The target is a hemerythrin domain-containing protein from Hyphomicrobiales.

Target sequence: MQNDGELEMVMRHVKKGREHIARQHEIIADFKDKGFPTGEAEEFLATLLELQRQHEEHLAHVRKKLGLEE

Starting nanobody, numbered sequentially along the chain: EVQLVESGGRLVRTGGSLRLSCAASGFIGNIVLVGWFRQAPGKEREVVAAIFISRGTTWHADFVKGRFTISRDNAKNTVYLQMNSLKPEDTAVYYCAAWVGGNPDTPLEYWGQGTQVTVSS

The predicted pose of the binder on its target:
């Protein structure tokens, strides 16, 4: 298994997940401003948050496996 | 960089029907919602209908419910607004707009140029 490859991949997933969450908050705020319903967008935010929790857990696991745990 | 082009606006009689098109091009893979808006002379722009791209879930404002239907053709990257039972108060410039998810460094929303719908008595 490529240690640097797995760590890089997981770190990228964590970073992109954070970016998606930030954008989803912007979308929800703008929907409210424009008068759109926000329910589906808020459900998707919940999904993104759950995926992010899983990404953060995966990163912690990979760091522990590689001896990089803080 | 999404470009949106509306088309199909024209003069139509009260009770008539019209279908508007919103063709999307550019980096459209991150579009999460397309909405139709309208602005009549002397009035503020108002939301008419929306479609969420991932699930295809639709939403329509109460004042058009039962008369207007938003839909899409993914093969043509086009969103439609079918307008039935048109009334003079539906006279407006109709705009489509797209909301983009993903990278926060890009614009949140993109707008078309608008297409004029005129409903005569």
């Amino acid at each position: 298994m490529q240690n640097d490859g797995e760590l890089e991949m997981v770190m990228r997933h964590v970073k992109k997940g954070r970016e998606h969450i930030a954008r989803q908050h912007e979308i929800i705020a703008d929907f409210k401003d424009k008068g759109f319903p926000t329910g589906e967008a808020e459900e998707f935010l919940a999904t993104l948050l759950e995926l992010q929790r899983q990404h953060e857990e995966h990163l912690a696991h990979v760091r522990k496996k590689l001896g990089l745990e803080e | 960089e999404v470009q949106l082009v509306e088309s199909g606006g024209r003069l139509v009689r009260t009770g008539g029907s019209l279908r508007l098109s919103c063709a999307a091009s550019g980096f459209i893979g991150n579009i999460v919602l397309v909405g139709w808006f309208r602005q009549a002379p002397g009035k503020e722009r108002e939301v008419v209908a929306a479609i969420f791209i991932s699930r295809g879930t639709t939403w329509h404002a109460d004042f058009v419910k039962g008369r207007f239907t938003i839909s899409r053709d993914n093969a043509k990257n086009t969103v439609y607004l079918q307008m039935n039972s048109l009334k003079p108060e539906d006279t407006a410039v109709y705009y489509c707009a797209a909301w983009v998810g993903g990278n926060p460094d890009t614009p949140l929303e993109y707008w078309g140029q608008g297409t004029q719908v005129t409903v005569s008595s």

Nothing here was measured; every structure and outcome is a prediction.

In the first trial, A50→K + L108→P lowered the predicted affinity. Binder A50 had rested against target F36, and binder L108 had lain along a target helix at R23, E26, I27 and D30. The variant could not be placed reliably. A charge beside a phenyl ring or a proline constraining CDR3 could each have been responsible. The starting sequence remained the working design.

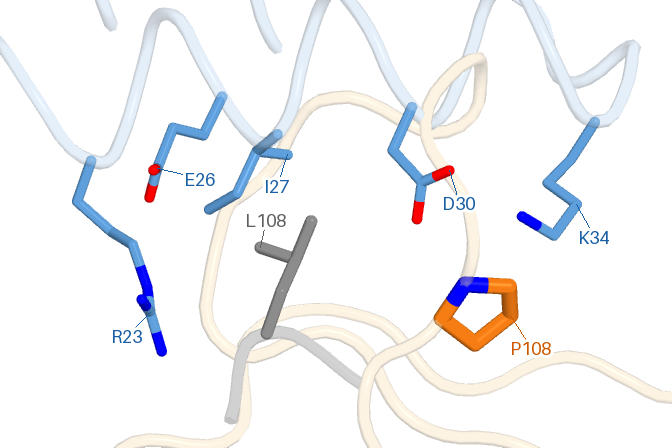
L108→P overlaid on the earlier pose, with the old side chain gray, the new one orange, and target R23, E26, I27, D30 and K34 blue. The close-ups each come from a single predicted structure, whose polar contacts are dashed; the discussion ignores those that don't recur across predictions.

Computed affinity after G102→N stood about level with that of the working design. The CDR3 glycine had only grazed target E19, H20 and R23, whereas asparagine hydrogen-bonded to H20 and Q24 and reached F44. Binder V100 and T106 each lost a hydrogen bond to target R23, which may have cancelled the gain. The substitution was not kept.

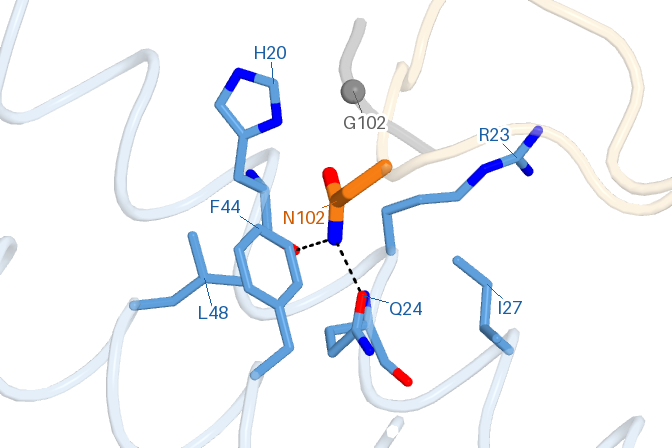
G102→N, with the old binder overlaid on the new pose, near target H20, R23, Q24 and F44.

With T57→I, modelled binding held roughly steady. Isoleucine lacks the hydroxyl of the CDR2 threonine, which had hydrogen-bonded to target E40. That bond may therefore have been dispensable, although the variant's geometry was uncertain. Threonine stayed.

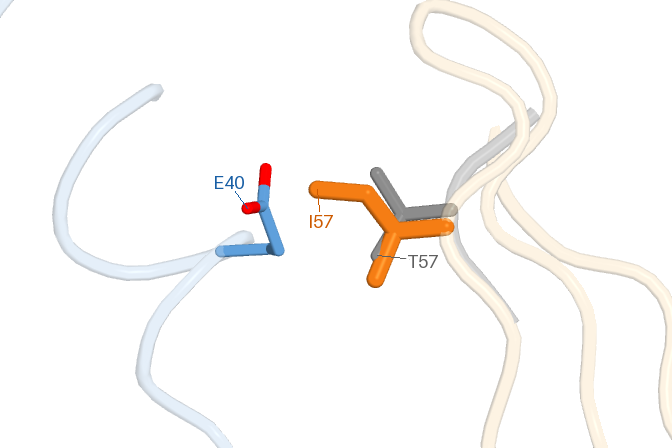
T57→I beside target E40.

According to the prediction, R55→K + G101→E bound worse than the working design. Binder R55 had formed a salt bridge with target E43, while G101 had skimmed target R23 and I27. No dependable structure emerged. Lysine keeps the charge with less reach, and glutamate may have crowded a spot suited to glycine. Both were dropped.

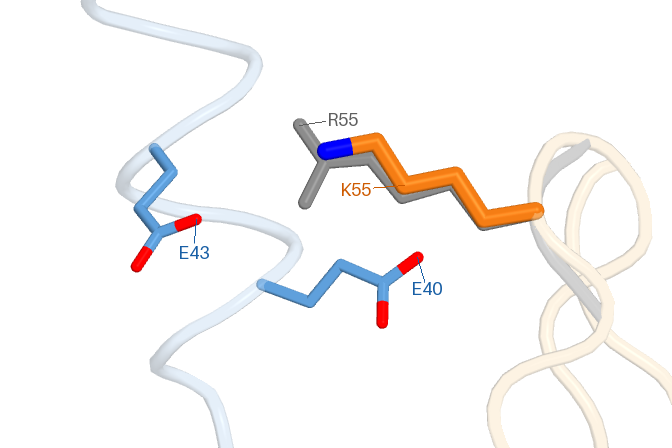
R55→K overlaid on the earlier pose, with target E40 and E43.

The G102→L variant was compared next, and its predicted binding was judged better. Where glycine had offered almost no contact, leucine settled against target H20 and F44. Binder F37 and F52 also picked up target K34 and P37 respectively, while binder P104 left target E19. Covering an aromatic patch, without the cost of burying an amide, could explain why leucine did more than asparagine. This became the working design.

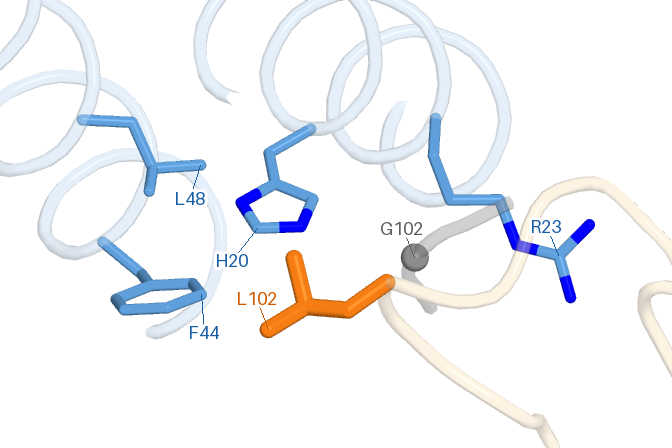
G102→L among target H20, R23, F44 and L48.

Under R55→D + L108→Y, the computed affinity moved sharply downward, and the pair was discarded. Binder R55 had lain against target E40 and paired with E43, so aspartate probably met repulsion from both. Tyrosine may also have been too bulky for the leucine's place against target R23, I27 and D30. Neither idea could be checked against a reliable model.

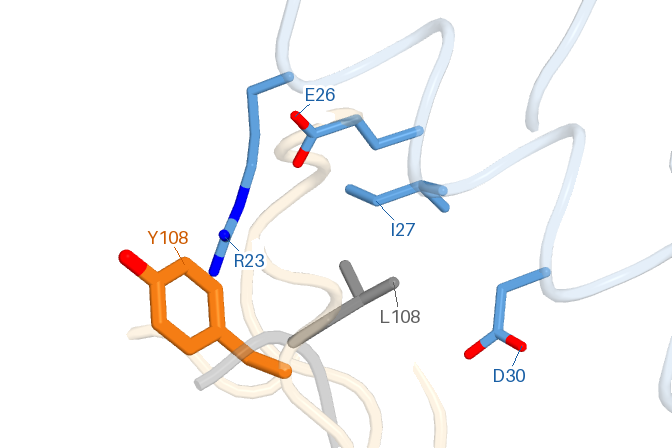
L108→Y overlaid on the earlier pose, with target R23, E26, I27 and D30.

Introduced together, L33→F + L102→I gave a far poorer predicted affinity and were not retained. Binder L33 had touched target F31 and F36, and L102 had covered target H20 and F44. The new contacts were unresolved. Both substitutions preserved hydrophobicity, which suggests a problem of shape, from either a larger ring or a branch nearer the backbone.

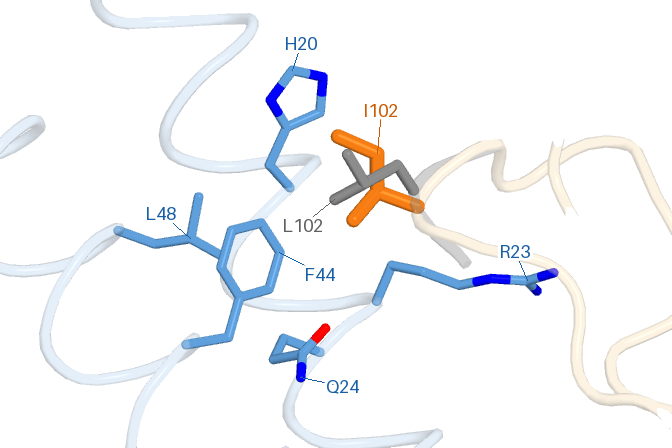
L102→I among target H20, R23, Q24, F44 and L48.

Expected affinity after W99→F + L108→Q stood far below that of the working design, which stayed in place. Binder W99 had hydrogen-bonded to target D30 and nestled against F31, K34 and F36. Phenylalanine cannot donate that bond, and glutamine would put a polar group where L108 had covered target I27. With no trustworthy structure, the two effects could not be separated.

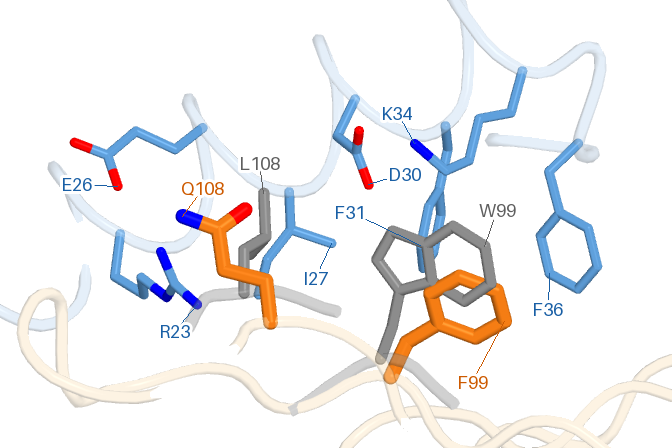
W99→F + L108→Q with target R23, I27, D30, F31, K34 and F36.

With L33→D + T106→Y, predicted binding weakened greatly, so neither was kept. The variant's placement was uncertain, but aspartate would bring a charge to where leucine had met target F31 and F36. Tyrosine might also have disturbed the threonine's hydrogen bonding to target R23.

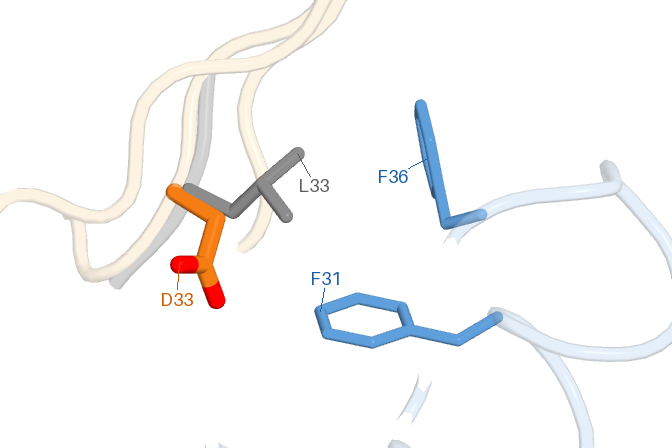
L33→D overlaid on the earlier pose, with target F31 and F36.

The L102→M + E109→D variant was predicted to bind worse and was set aside. Binder L102 had rested on target H20 and F44, while E109 had formed a salt bridge with target K34, close to the like-charged D30. Methionine's flexibility or aspartate's shorter reach might have mattered, but the modelled complex was too uncertain to say.

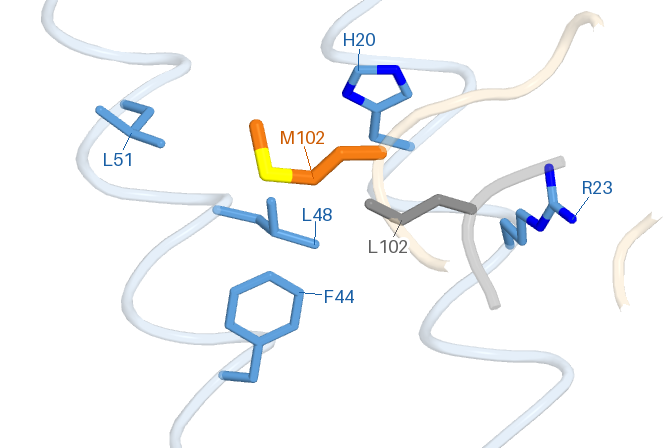
L102→M among target H20, R23, F44, L48 and L51.

When S54→R + W99→F was assessed, its computed binding was judged far better. Serine had hardly reached target E40, whereas arginine formed a salt bridge with it. Binder F99 gave up the hydrogen bond to target D30 but lay against D30, F31, K34 and F36. Elsewhere, binder L102 reached target L48, while T57 and V100 lost their hydrogen bonds to target E40 and R23.

The added charge plausibly suited this acidic patch, though neither substitution was tested alone. Since F99 was acceptable here, L108→Q became the likelier cause of the earlier loss with W99→F. Both R54 and F99 entered the working design.

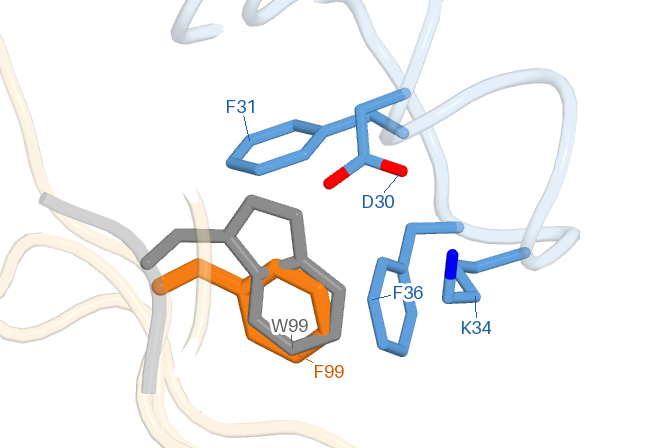
W99→F with target D30, F31, K34 and F36.

Under L33→A + E109→D, the modelled affinity moved upward, and both were carried forward. Alanine kept contact with target F36 but lost F31. Aspartate, like glutamate, paired with target K34 and remained near D30. Binder F52 gained target F36, W111 reached target K34, and T57 recovered its bond to target E40. The smaller side chains may have let their neighbours settle closer, but the credit cannot be divided.

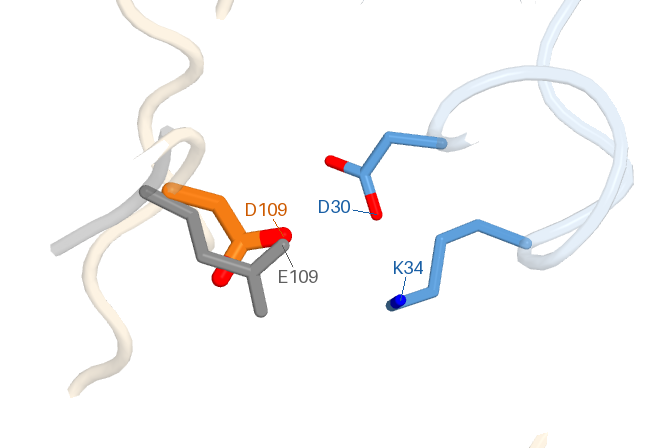
E109→D beside target D30 and K34.

Introducing N103→I + L108→F severely compromised the predicted affinity, and the pair was rejected. Binder position 103 kept its backbone hydrogen bond to target R23, and phenylalanine touched the same target residues as leucine: R23, E26, I27 and D30. Binder L102 even gained contact with R23. The contacts do not explain this loss.

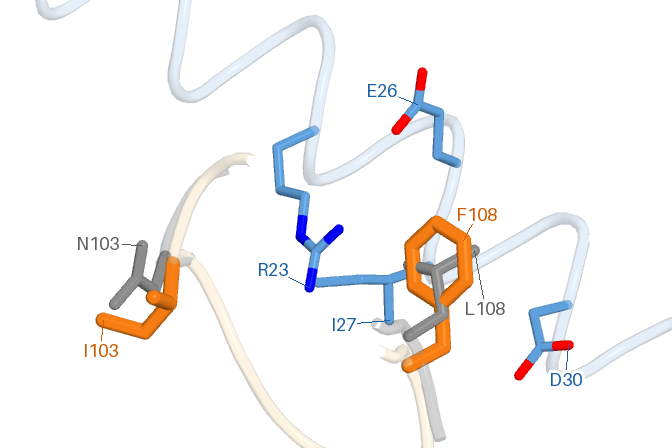
N103→I + L108→F with target R23, E26, I27 and D30.

Computed affinity after F52→H stood far below that of the working design. The CDR2 phenylalanine had leaned on target F36, P37 and E40, while the histidine variant could not be positioned with confidence. A smaller, more polar ring was presumably a poor partner for the nonpolar F36 and P37. Phenylalanine stayed.

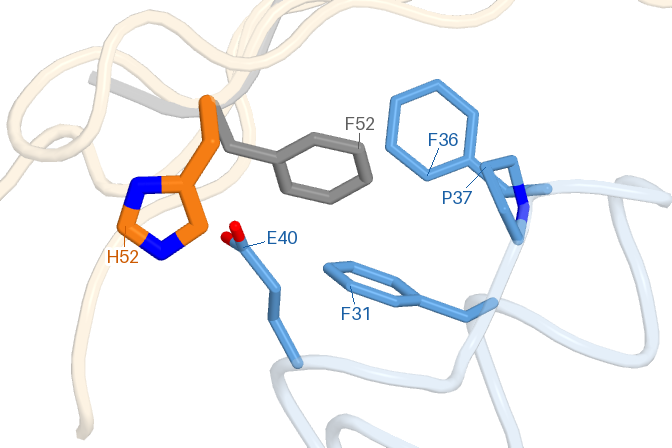
F52→H overlaid on the earlier pose, with target F31, F36, P37 and E40.

With F52→E + R55→S, predicted binding weakened greatly, and the working design was unchanged. No reliable arrangement was found. Glutamate would replace the ring against target F36 and P37 with a negative charge near E40, while serine would remove the salt bridge to target E43. Either could have been costly.

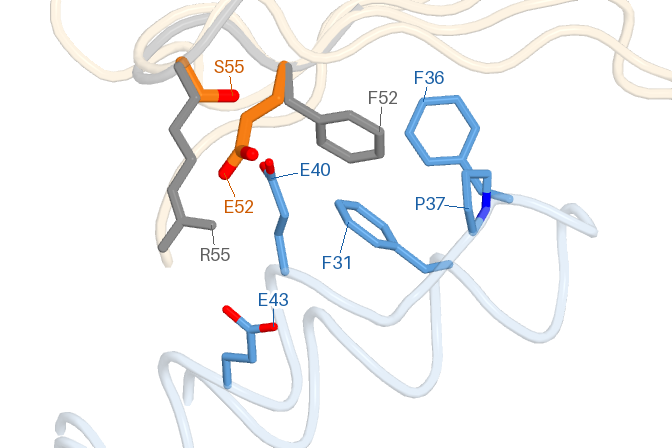
F52→E + R55→S overlaid on the earlier pose, with target F31, F36, P37, E40 and E43.

According to the prediction, L102→F bound worse, so leucine was retained. By then it touched target H20, Q24, F44 and L48, of which phenylalanine kept only H20. Contacts gained by binder F52, F99 and V100 apparently did not compensate. The rigid ring seems to have fitted this patch less well than leucine did.

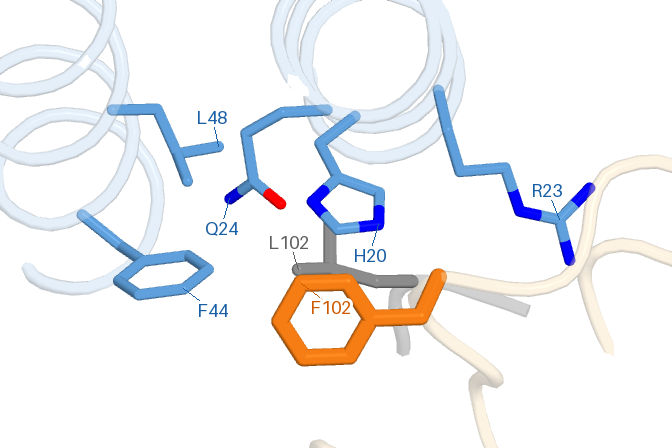
L102→F among target H20, R23, Q24, F44 and L48.

The A50→V variant was compared with the working design, and its modelled binding was judged better. Alanine had touched target F36 and P37, while valine touched only F36. Around it, binder W59 gained target F36 as A33 lost it, F52 gained target F31, and F99 gained target D30. A little more hydrophobic bulk may have improved the fit of the whole aromatic cluster. Valine was kept.

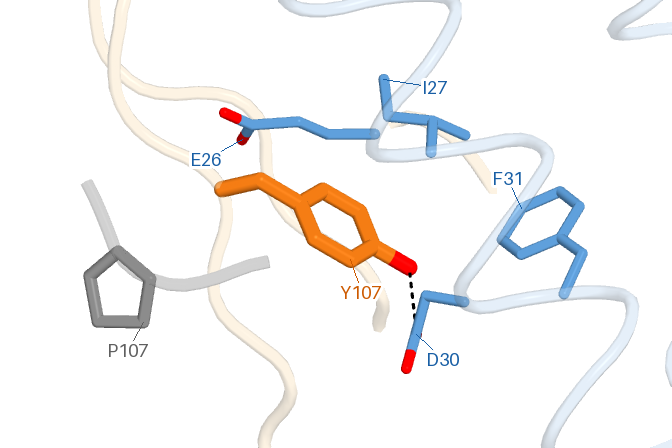

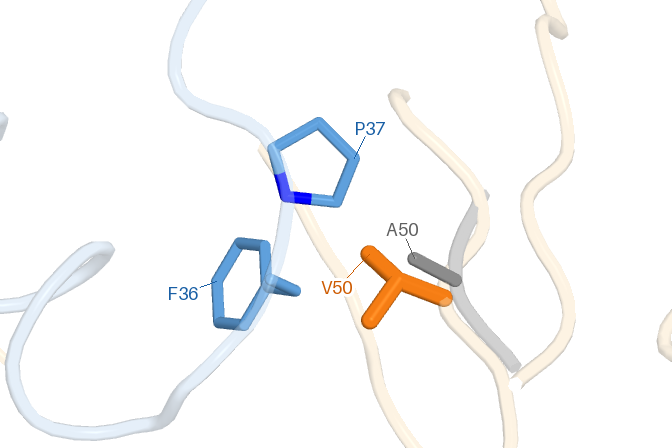The first close-up shows P107→Y with target E26, I27, D30 and F31, and the second shows A50→V beside target F36 and P37.

One trial came between L102→F and A50→V, on the working design that still had A50. Under R55→N + P107→Y, the computed affinity moved sharply downward, and neither was kept. Asparagine could not preserve the salt bridge to target E43, and replacing the proline may have disturbed its backbone hydrogen bond to target R23. The new contacts were uncertain.

The best design overall carried L33→A + A50→V + S54→R + W99→F + G102→L + E109→D. It was predicted to bind far better than the start, with a confidently modelled interface.

Final sequence: EVQLVESGGRLVRTGGSLRLSCAASGFIGNIVAVGWFRQAPGKEREVVAVIFIRRGTTWHADFVKGRFTISRDNAKNTVYLQMNSLKPEDTAVYYCAAFVGLNPDTPLDYWGQGTQVTVSS

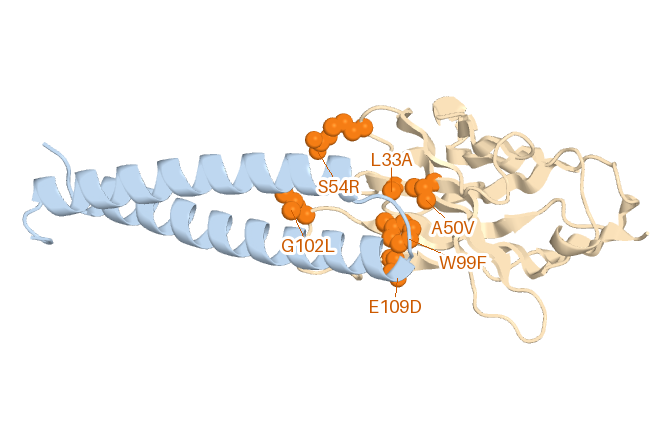
The final complex, with the target pale blue, the binder pale orange, and the side chains that differ from the start as orange spheres.

The predictions favor a hydrophobic cradle around target F31, F36 and P37, built from binder F37, V47, V50, F52, W59 and F99. In CDR3, they favor leucine at 102 against target H20, F44 and L48, leucine at 108 against target I27, and a backbone able to hydrogen-bond to target R23. They also favor complementary charges, with binder R55 facing target E43 and an acid at 109 facing target K34. Binder R54 arrived with a large gain, although its salt bridge to target E40 was not among the final contacts.

They argue against histidine at binder position 52 and phenylalanine at 102. Less certainly, because these were tried only in pairs, they argue against replacing binder R55 or L108, putting bulk or negative charge at 33, or placing tyrosine at 106 or 107.